# Nanobody side chains at a helical site on a DUF6262 protein

A tyrosine stood on one of the helices that formed this site, offering a binder both an aromatic ring and a hydroxyl group. The target was a DUF6262 family protein from Actinomycetes, possibly a single domain of it, and the binder was a 113-residue nanobody. All structures and outcomes described here were computed, and none was measured.

Target sequence: MTTTPTATRTAAALNARRSGIEKMLDRIREALRQMRRERAKITVAAVARRADVSRTFLYQNPTARQLVEDAATATSGQRVRDQAE

Starting nanobody: DVQLQASGGGSVQAGGSLRLSCVASQNISSIGWLGWYRQVPGSQRERVALIVMGRTEYAGSVEGRFTISRDNAKNSIYLQMNNLKPEDSAVYYCRALDDGDYWGQGTQVTVSS

Predicted complex (target, then binder):
């Protein structure tokens, strides 16, 4: 512990940023749960609107991107099977 | 609406190469998520390669062998597949995910030993 007051402020700033990111991810998870129950199409635009997050966040955050991709792929596979022909 | 037309599949011996193409009906320069996926019968489609906000990502099983690219002037995305293996045999689908979720019709790749 070389610089306790500075390290404490840096830690608080990192925790605040992490908390904000986790809140956005939680909103995405909730939006996806609701959209799955509704059998809604999962798209980047729809999730961004529903979860109140930017499209950029959905593209750049690896966890957000994986959540949207997995949900959209599962829904598309189901729709393709339902609309075969 | 974006319509995607995939082509370039075929039969090839292990170690060979193929180049897949996917032509979009509209300008794709603003689409932030483009990719190639593949599916064998009885399985879910799996990600092979993505372009997301200009950054490429690959499945571990194809990294170093496959290259995804785009040509905005031709409204096209490509998948160059080198050193093909029998386990690469699948139907390959291109995808655009943004305001909608659009898939190409698929192109069969068959790699024989």
């Amino acid at each position: 512990m070389t610089t306790t007051p500075t390290a404490t402020r840096t830690a608080a700033a990192l925790n605040a940023r992490r908390s904000g990111i986790e809140k956005m991810l939680d909103r995405i998870r909730e939006a996806l749960r609701q959209m799955r129950r509704e059998r809604a199409k999962i798209t980047v635009a729809a999730v961004a609107r529903r979860a109140d997050v930017s499209r950029t966040f959905l593209y750049q955050n690896p966890t957000a991107r994986q959540l949207v991709e997995d949900a959209a792929t599962a829904t598309s596979g189901q729709r393709v099977r339902d609309q075969a022909e | 609406d974006v319509q995607l037309q995939a082509s370039g599949g075929g039969s090839v011996q292990a170690g060979g190469s193929l180049r897949l193409s996917c032509v979009a009906s509209q300008n794709i320069s603003s689409i932030g998520w483009l990719g190639w996926y593949r599916q064998v019968p009885g399985s879910q489609r799996e990600r092979v390669a993505l372009i997301v906000m200009g950054r490429t990502e690959y499945a571990g099983s194809v990294e170093g062998r496959f290259t995804i690219s785009r040509d905005n002037a031709k409204n096209s995305i490509y998948l160059q597949m080198n050193n093909l293996k029998p386990e690469d045999s699948a139907v390959y689908y291109c995808r655009a995910l943004d305001d909608g979720d659009y898939w190409g019709q698929g192109t069969q790749v068959t790699v024989s030993s």

Numbering ran sequentially along each chain, without an antibody numbering scheme. Each trial was made from the best design so far and compared with it.

## The loops around target Tyr59

In the first trial, D98Y reduced predicted binding. Binder Asp98, in CDR3, had formed backbone hydrogen bonds with target Val44 and Ala45, a salt bridge with target Arg55 and a hydrogen bond to target Tyr59. The tyrosine variant could not be placed reliably, perhaps because a bulky, neutral ring suited this polar spot poorly.

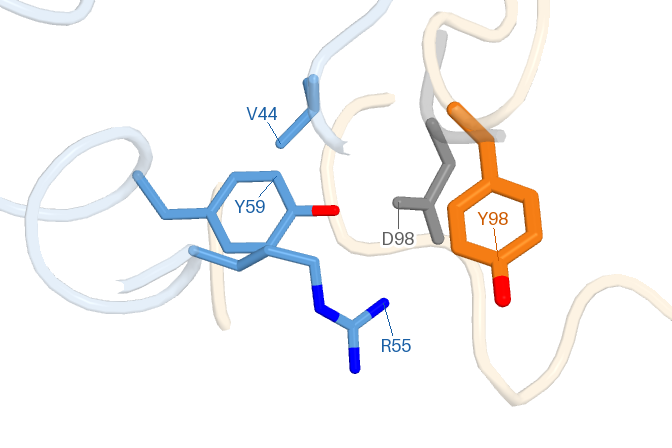
The D98Y swap beside target Val44, Arg55 and Tyr59, with the old side chain in gray, the new one in orange and target residues in blue. In every panel, a dashed line is a polar contact in that particular model; the text follows the consensus of the predictions, so the two can differ.

Together, M53Y and G100S gave a poorer predicted binder. Binder Met53, in CDR2, had rested against target Tyr59, while Gly100, in CDR3, had only grazed target Thr43. The variant's position on the target was uncertain, and neither swap could be blamed alone.

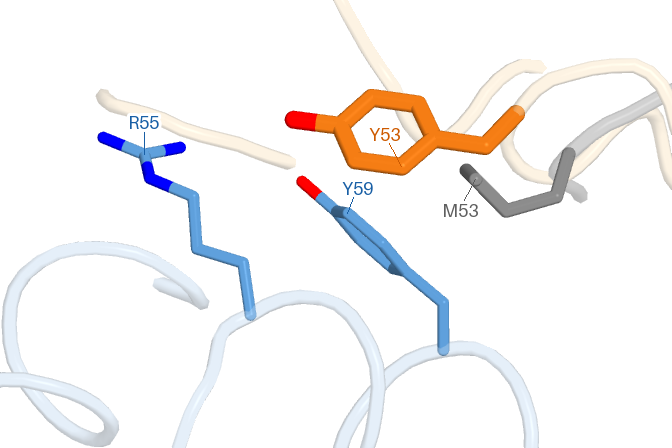
The M53Y swap with target Arg55 and Tyr59.

D98Q also scored below the starting design in predicted binding, and no dependable pose emerged. Glutamine could still form hydrogen bonds, but it was longer than aspartate and uncharged. As with tyrosine, the loss of a compact acid near target Arg55 was a plausible cause.

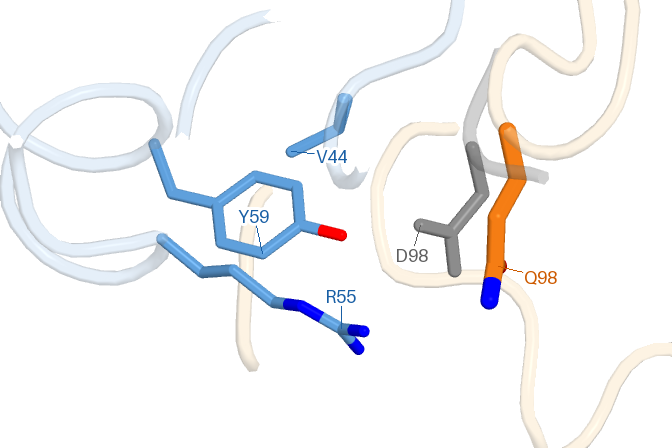
The D98Q swap with target Val44, Arg55 and Tyr59.

The pair G32F and V52I improved predicted binding and became the best design so far. In CDR1, binder Phe32 lay against target Tyr59, which glycine had hardly reached. In CDR2, Ile52 kept valine's contacts with target Tyr59 and Arg65, while elsewhere binder Leu97 lost touch with target Thr43. Fuller packing around the tyrosine may have helped, although the two swaps' contributions were not separated.

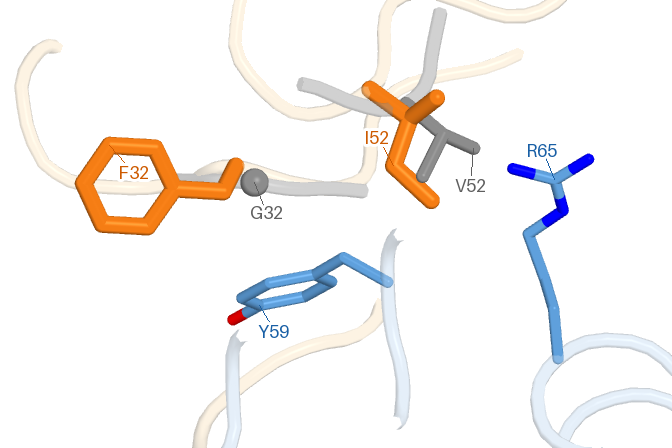
The V52I and G32F swaps with target Tyr59 and Arg65.

## Nonpolar contacts of CDR1 and CDR3

L97A was expected to hurt binding greatly. Binder Leu97, in CDR3, had packed against target Ala72, and the alanine variant had no reliable pose. A methyl group was probably too small to cover this nonpolar patch.

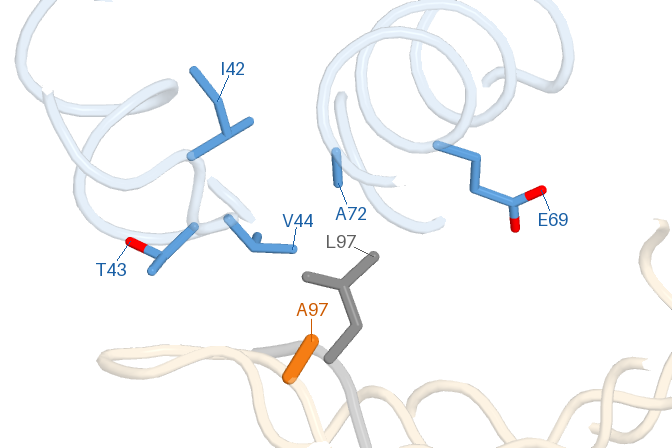
The L97A swap with target Ile42, Thr43, Val44, Glu69 and Ala72.

With F32V, predicted binding was reduced. Binder residue 32 lay against target Tyr59 as either phenylalanine or valine, so the contacts did not account for the difference.

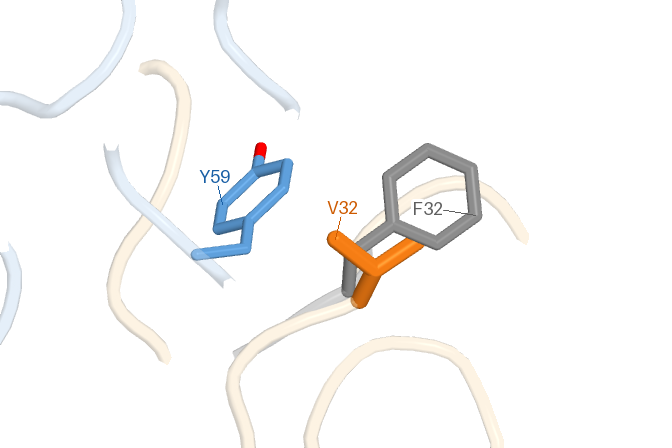
The F32V swap with target Tyr59.

Combining W33H and D98N produced a much poorer predicted binder, with no trustworthy placement. Binder Trp33, in CDR1, had spanned target Val44, Tyr59, Arg65 and Glu69, and histidine offered a smaller, more polar ring. Asparagine kept the shape of binder Asp98 but lacked the charge that had paired with target Arg55. Either change could have been responsible.

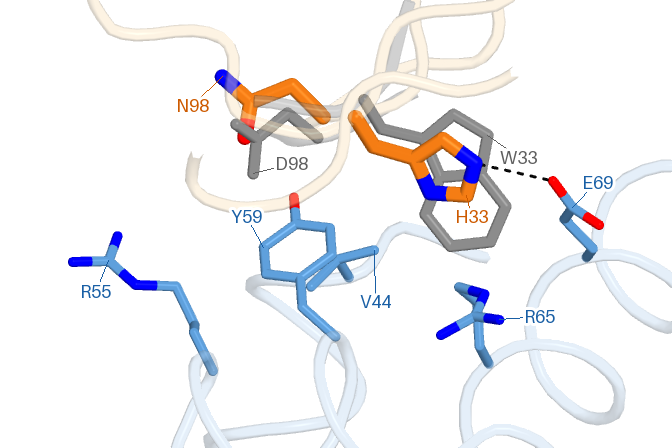
The W33H and D98N swaps with target Val44, Arg55, Tyr59, Arg65 and Glu69.

## The helix from target Arg65 to Ser76

E57Y with R95K scored far below the best design so far in predicted binding. Binder Glu57, in CDR2, had formed a salt bridge with target Arg65, and Arg95, in CDR3, a hydrogen bond to target Thr73. Tyrosine removed the first residue's charge, while lysine kept the second's but changed its hydrogen-bonding geometry. The pose was uncertain, and the two effects could not be told apart.

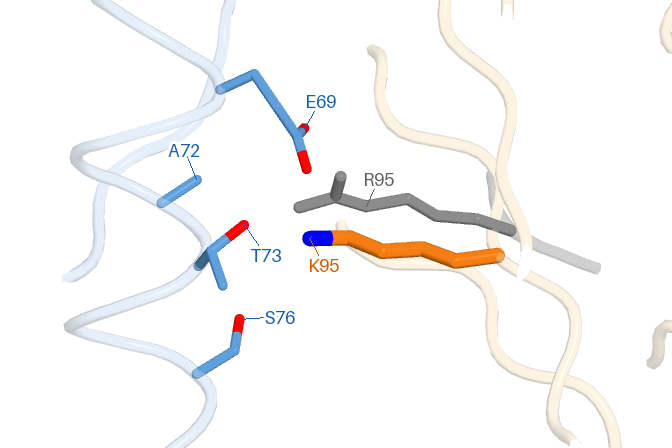
The R95K swap with target Glu69, Ala72, Thr73 and Ser76.

Predicted binding was sharply reduced by G100S and D101Q together. Binder Ser100, like the glycine, only brushed the target, but Gln101 gave up aspartate's hydrogen bond to target Ser76 and lay against target Lys41. Binder Asp1 gained a salt bridge with that lysine, and Asp98 lost its backbone bond to target Ala45. These changes suggested a shift of CDR3, which could not be assigned to either swap.

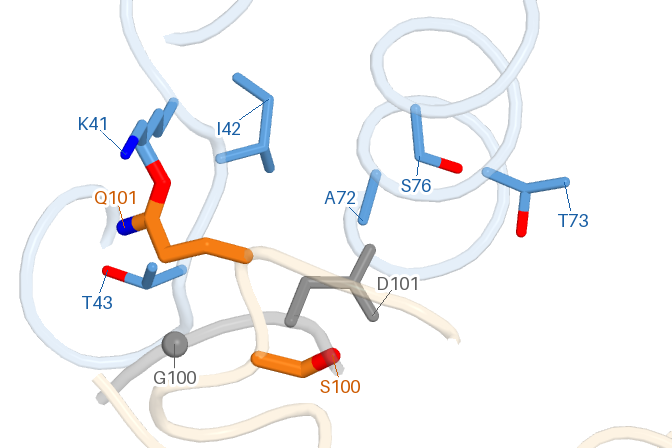
The D101Q and G100S swaps with target Lys41, Ile42, Thr43, Ala72, Thr73 and Ser76.

R95A alone was expected to hurt binding. Alanine made no lasting target contact in place of arginine's hydrogen bond to Thr73, and binder Asp101 lost its bond to target Ser76. Binder framework residues Arg45 and Trp103 settled against target Thr73, and binder Asp1 paired with target Lys41, but these gains apparently did not compensate.

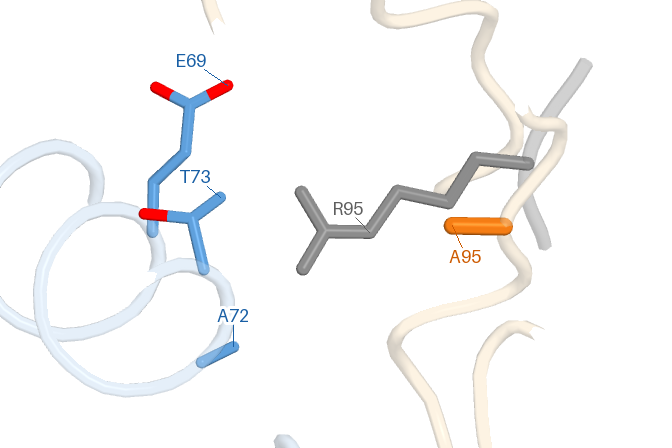
The R95A swap with target Glu69, Ala72 and Thr73.

W33Y made a much poorer predicted binder. Tyrosine kept the contacts with target Tyr59, Arg65 and Glu69 and added a hydrogen bond to Glu69, but it no longer reached Val44. Binder Tyr37, in the framework, also lost its hydrogen bond and packing with Glu69. The broader tryptophan ring seemed to cover the site better while leaving that glutamate available to Tyr37.

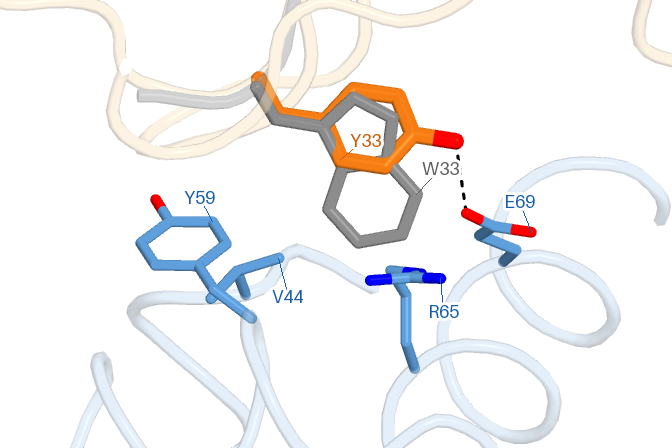
The W33Y swap with target Val44, Tyr59, Arg65 and Glu69.

A large reduction in predicted binding followed D101H. Binder Asp101 had hydrogen-bonded to target Ser76, and the histidine variant could not be positioned with confidence. Like the glutamine tried earlier, histidine was larger and lacked the negative charge, which suggested that a small acid fitted best.

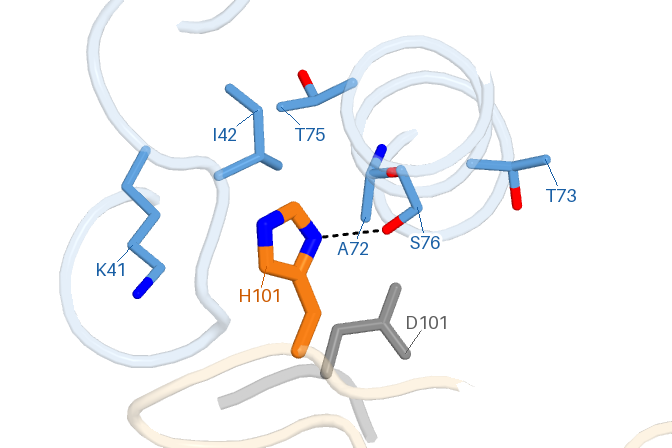
The D101H swap with target Lys41, Ile42, Ala72, Thr73, Thr75 and Ser76.

L50R was expected to help binding and was carried forward. Binder Leu50, in CDR2, had made no steady contact, whereas arginine reached target Glu69, lay against it and formed a salt bridge. Binder Trp33 also gained contact with target Val68. The new charge pair evidently outweighed any repulsion from the nearby target Arg65.

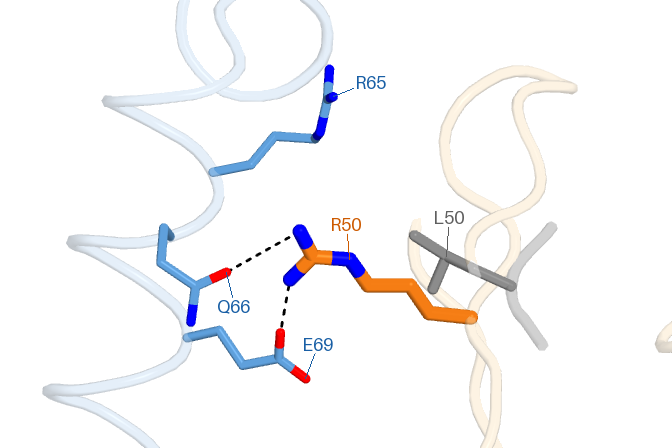
The L50R swap with target Arg65, Gln66 and Glu69.

## The surface between target Ala72 and Arg55

L97E greatly reduced predicted binding and left no reliable pose. It put a carboxylate where binder Leu97 had covered target Ala72. Taken with the alanine result, this suggested that the position needed both bulk and nonpolar character.

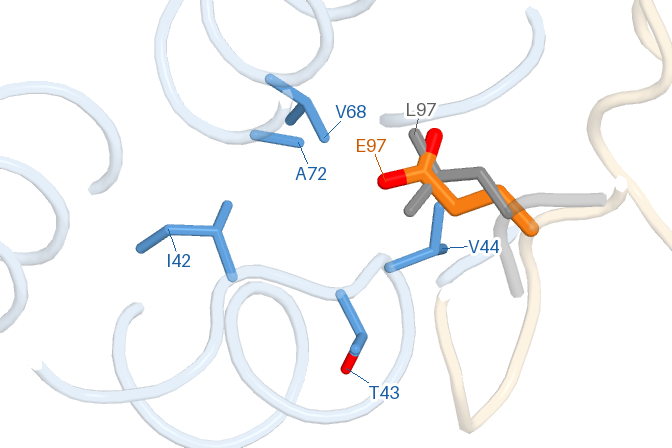
The L97E variant laid onto the earlier design's pose, with target Ile42, Thr43, Val44, Val68 and Ala72.

The combination of W33I and E57D was a far poorer predicted binder, and its placement was uncertain. Isoleucine removed the broad ring that had touched target Val44, Tyr59, Arg65, Val68 and Glu69. Aspartate kept the charge of binder Glu57 but had less reach toward target Arg65. The result was consistent with a need for tryptophan, though this trial did not isolate it.

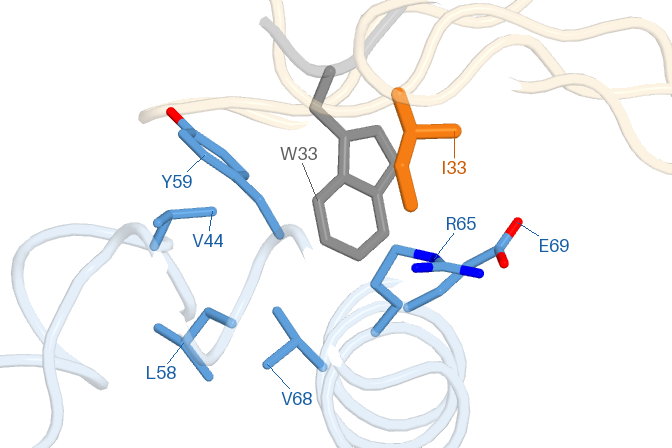
The W33I swap with target Val44, Leu58, Tyr59, Arg65, Val68 and Glu69.

F32T improved predicted binding and became the best design so far. Threonine still lay against target Tyr59, while binder Trp33 lost contact with target Val68 and binder Asp98 stopped packing against Tyr59. The contacts did not explain the gain. Nor did size alone, since the similarly shaped valine had scored below phenylalanine, albeit before L50R was added.

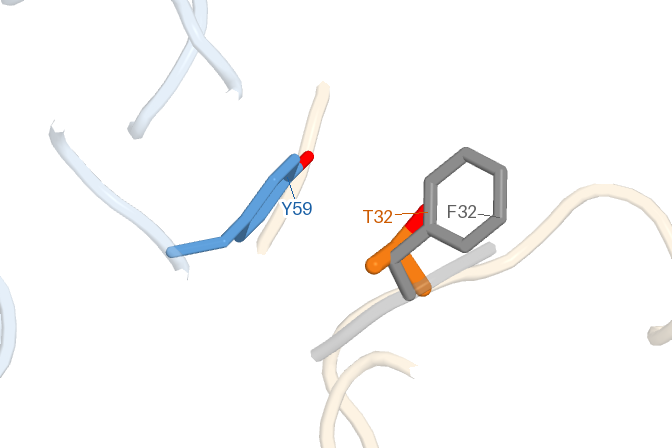
The F32T swap with target Tyr59.

R55S with D99E was expected to hurt binding greatly. In CDR2, replacing binder Arg55 with serine removed a positive charge close to target Arg65 and left no steady contact. In CDR3, binder Glu99 retained aspartate's salt bridge with target Arg55. Neither change explained the loss, and neither swap was tested alone.

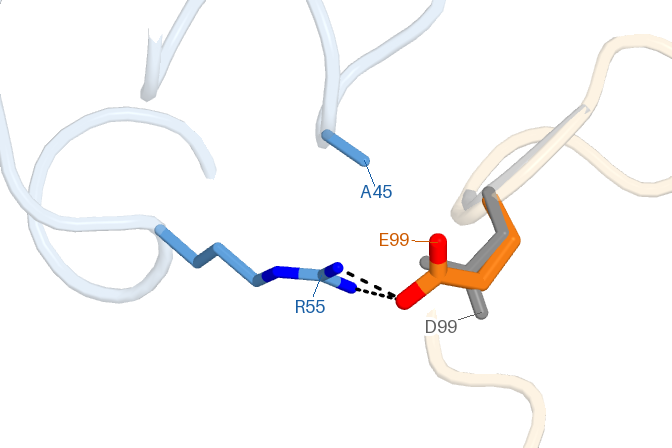
The D99E swap with target Ala45 and Arg55.

## The interface as a whole

The best design overall carried G32T, L50R and V52I. It was a far better predicted binder than the starting nanobody, and its interface was modelled with confidence.

Final nanobody: DVQLQASGGGSVQAGGSLRLSCVASQNISSITWLGWYRQVPGSQRERVARIIMGRTEYAGSVEGRFTISRDNAKNSIYLQMNNLKPEDSAVYYCRALDDGDYWGQGTQVTVSS

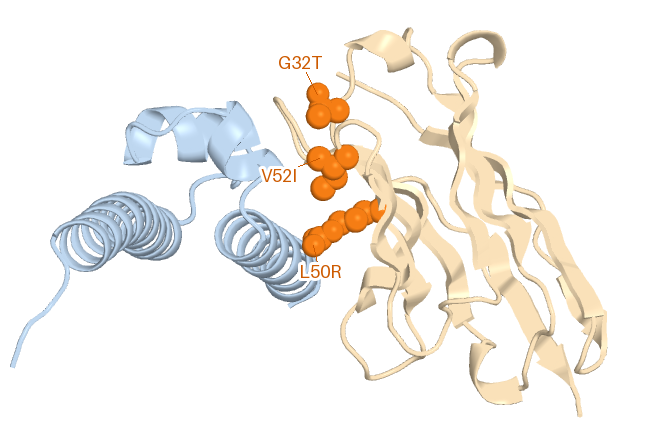
The whole final complex, with the target in pale blue, the binder in pale orange and side chains that differ from the start as orange spheres.

The predictions favored a broad aromatic residue, binder Trp33, across target Val44, Tyr59, Arg65 and Glu69, and a bulky nonpolar one, Leu97, against target Thr43 and Ala72. Binder Thr32, Ile52 and Met53 completed the packing around target Tyr59, with threonine preferred at position 32 for reasons that remained unclear.

Around this core, the predictions favored matched charges and hydrogen bonds. Target Glu69 was met by binder Tyr37, Arg47 and Arg50, the last of which also bonded to target Gln66. Short acids suited CDR3, where binder Asp98 bonded to target Tyr59 and the backbone of Val44 and Ala45, and Asp101 bonded to target Ser76. Binder Arg95 supplied the hydrogen bond to target Thr73. Binder Glu57 and Asp99 paired with target Arg65 and Arg55, respectively, although neither was tested alone.

The changes to avoid, according to these predictions, were a smaller side chain at binder position 33, a small or charged one at 97, a larger uncharged one at 98 or 101, and truncation of Arg95.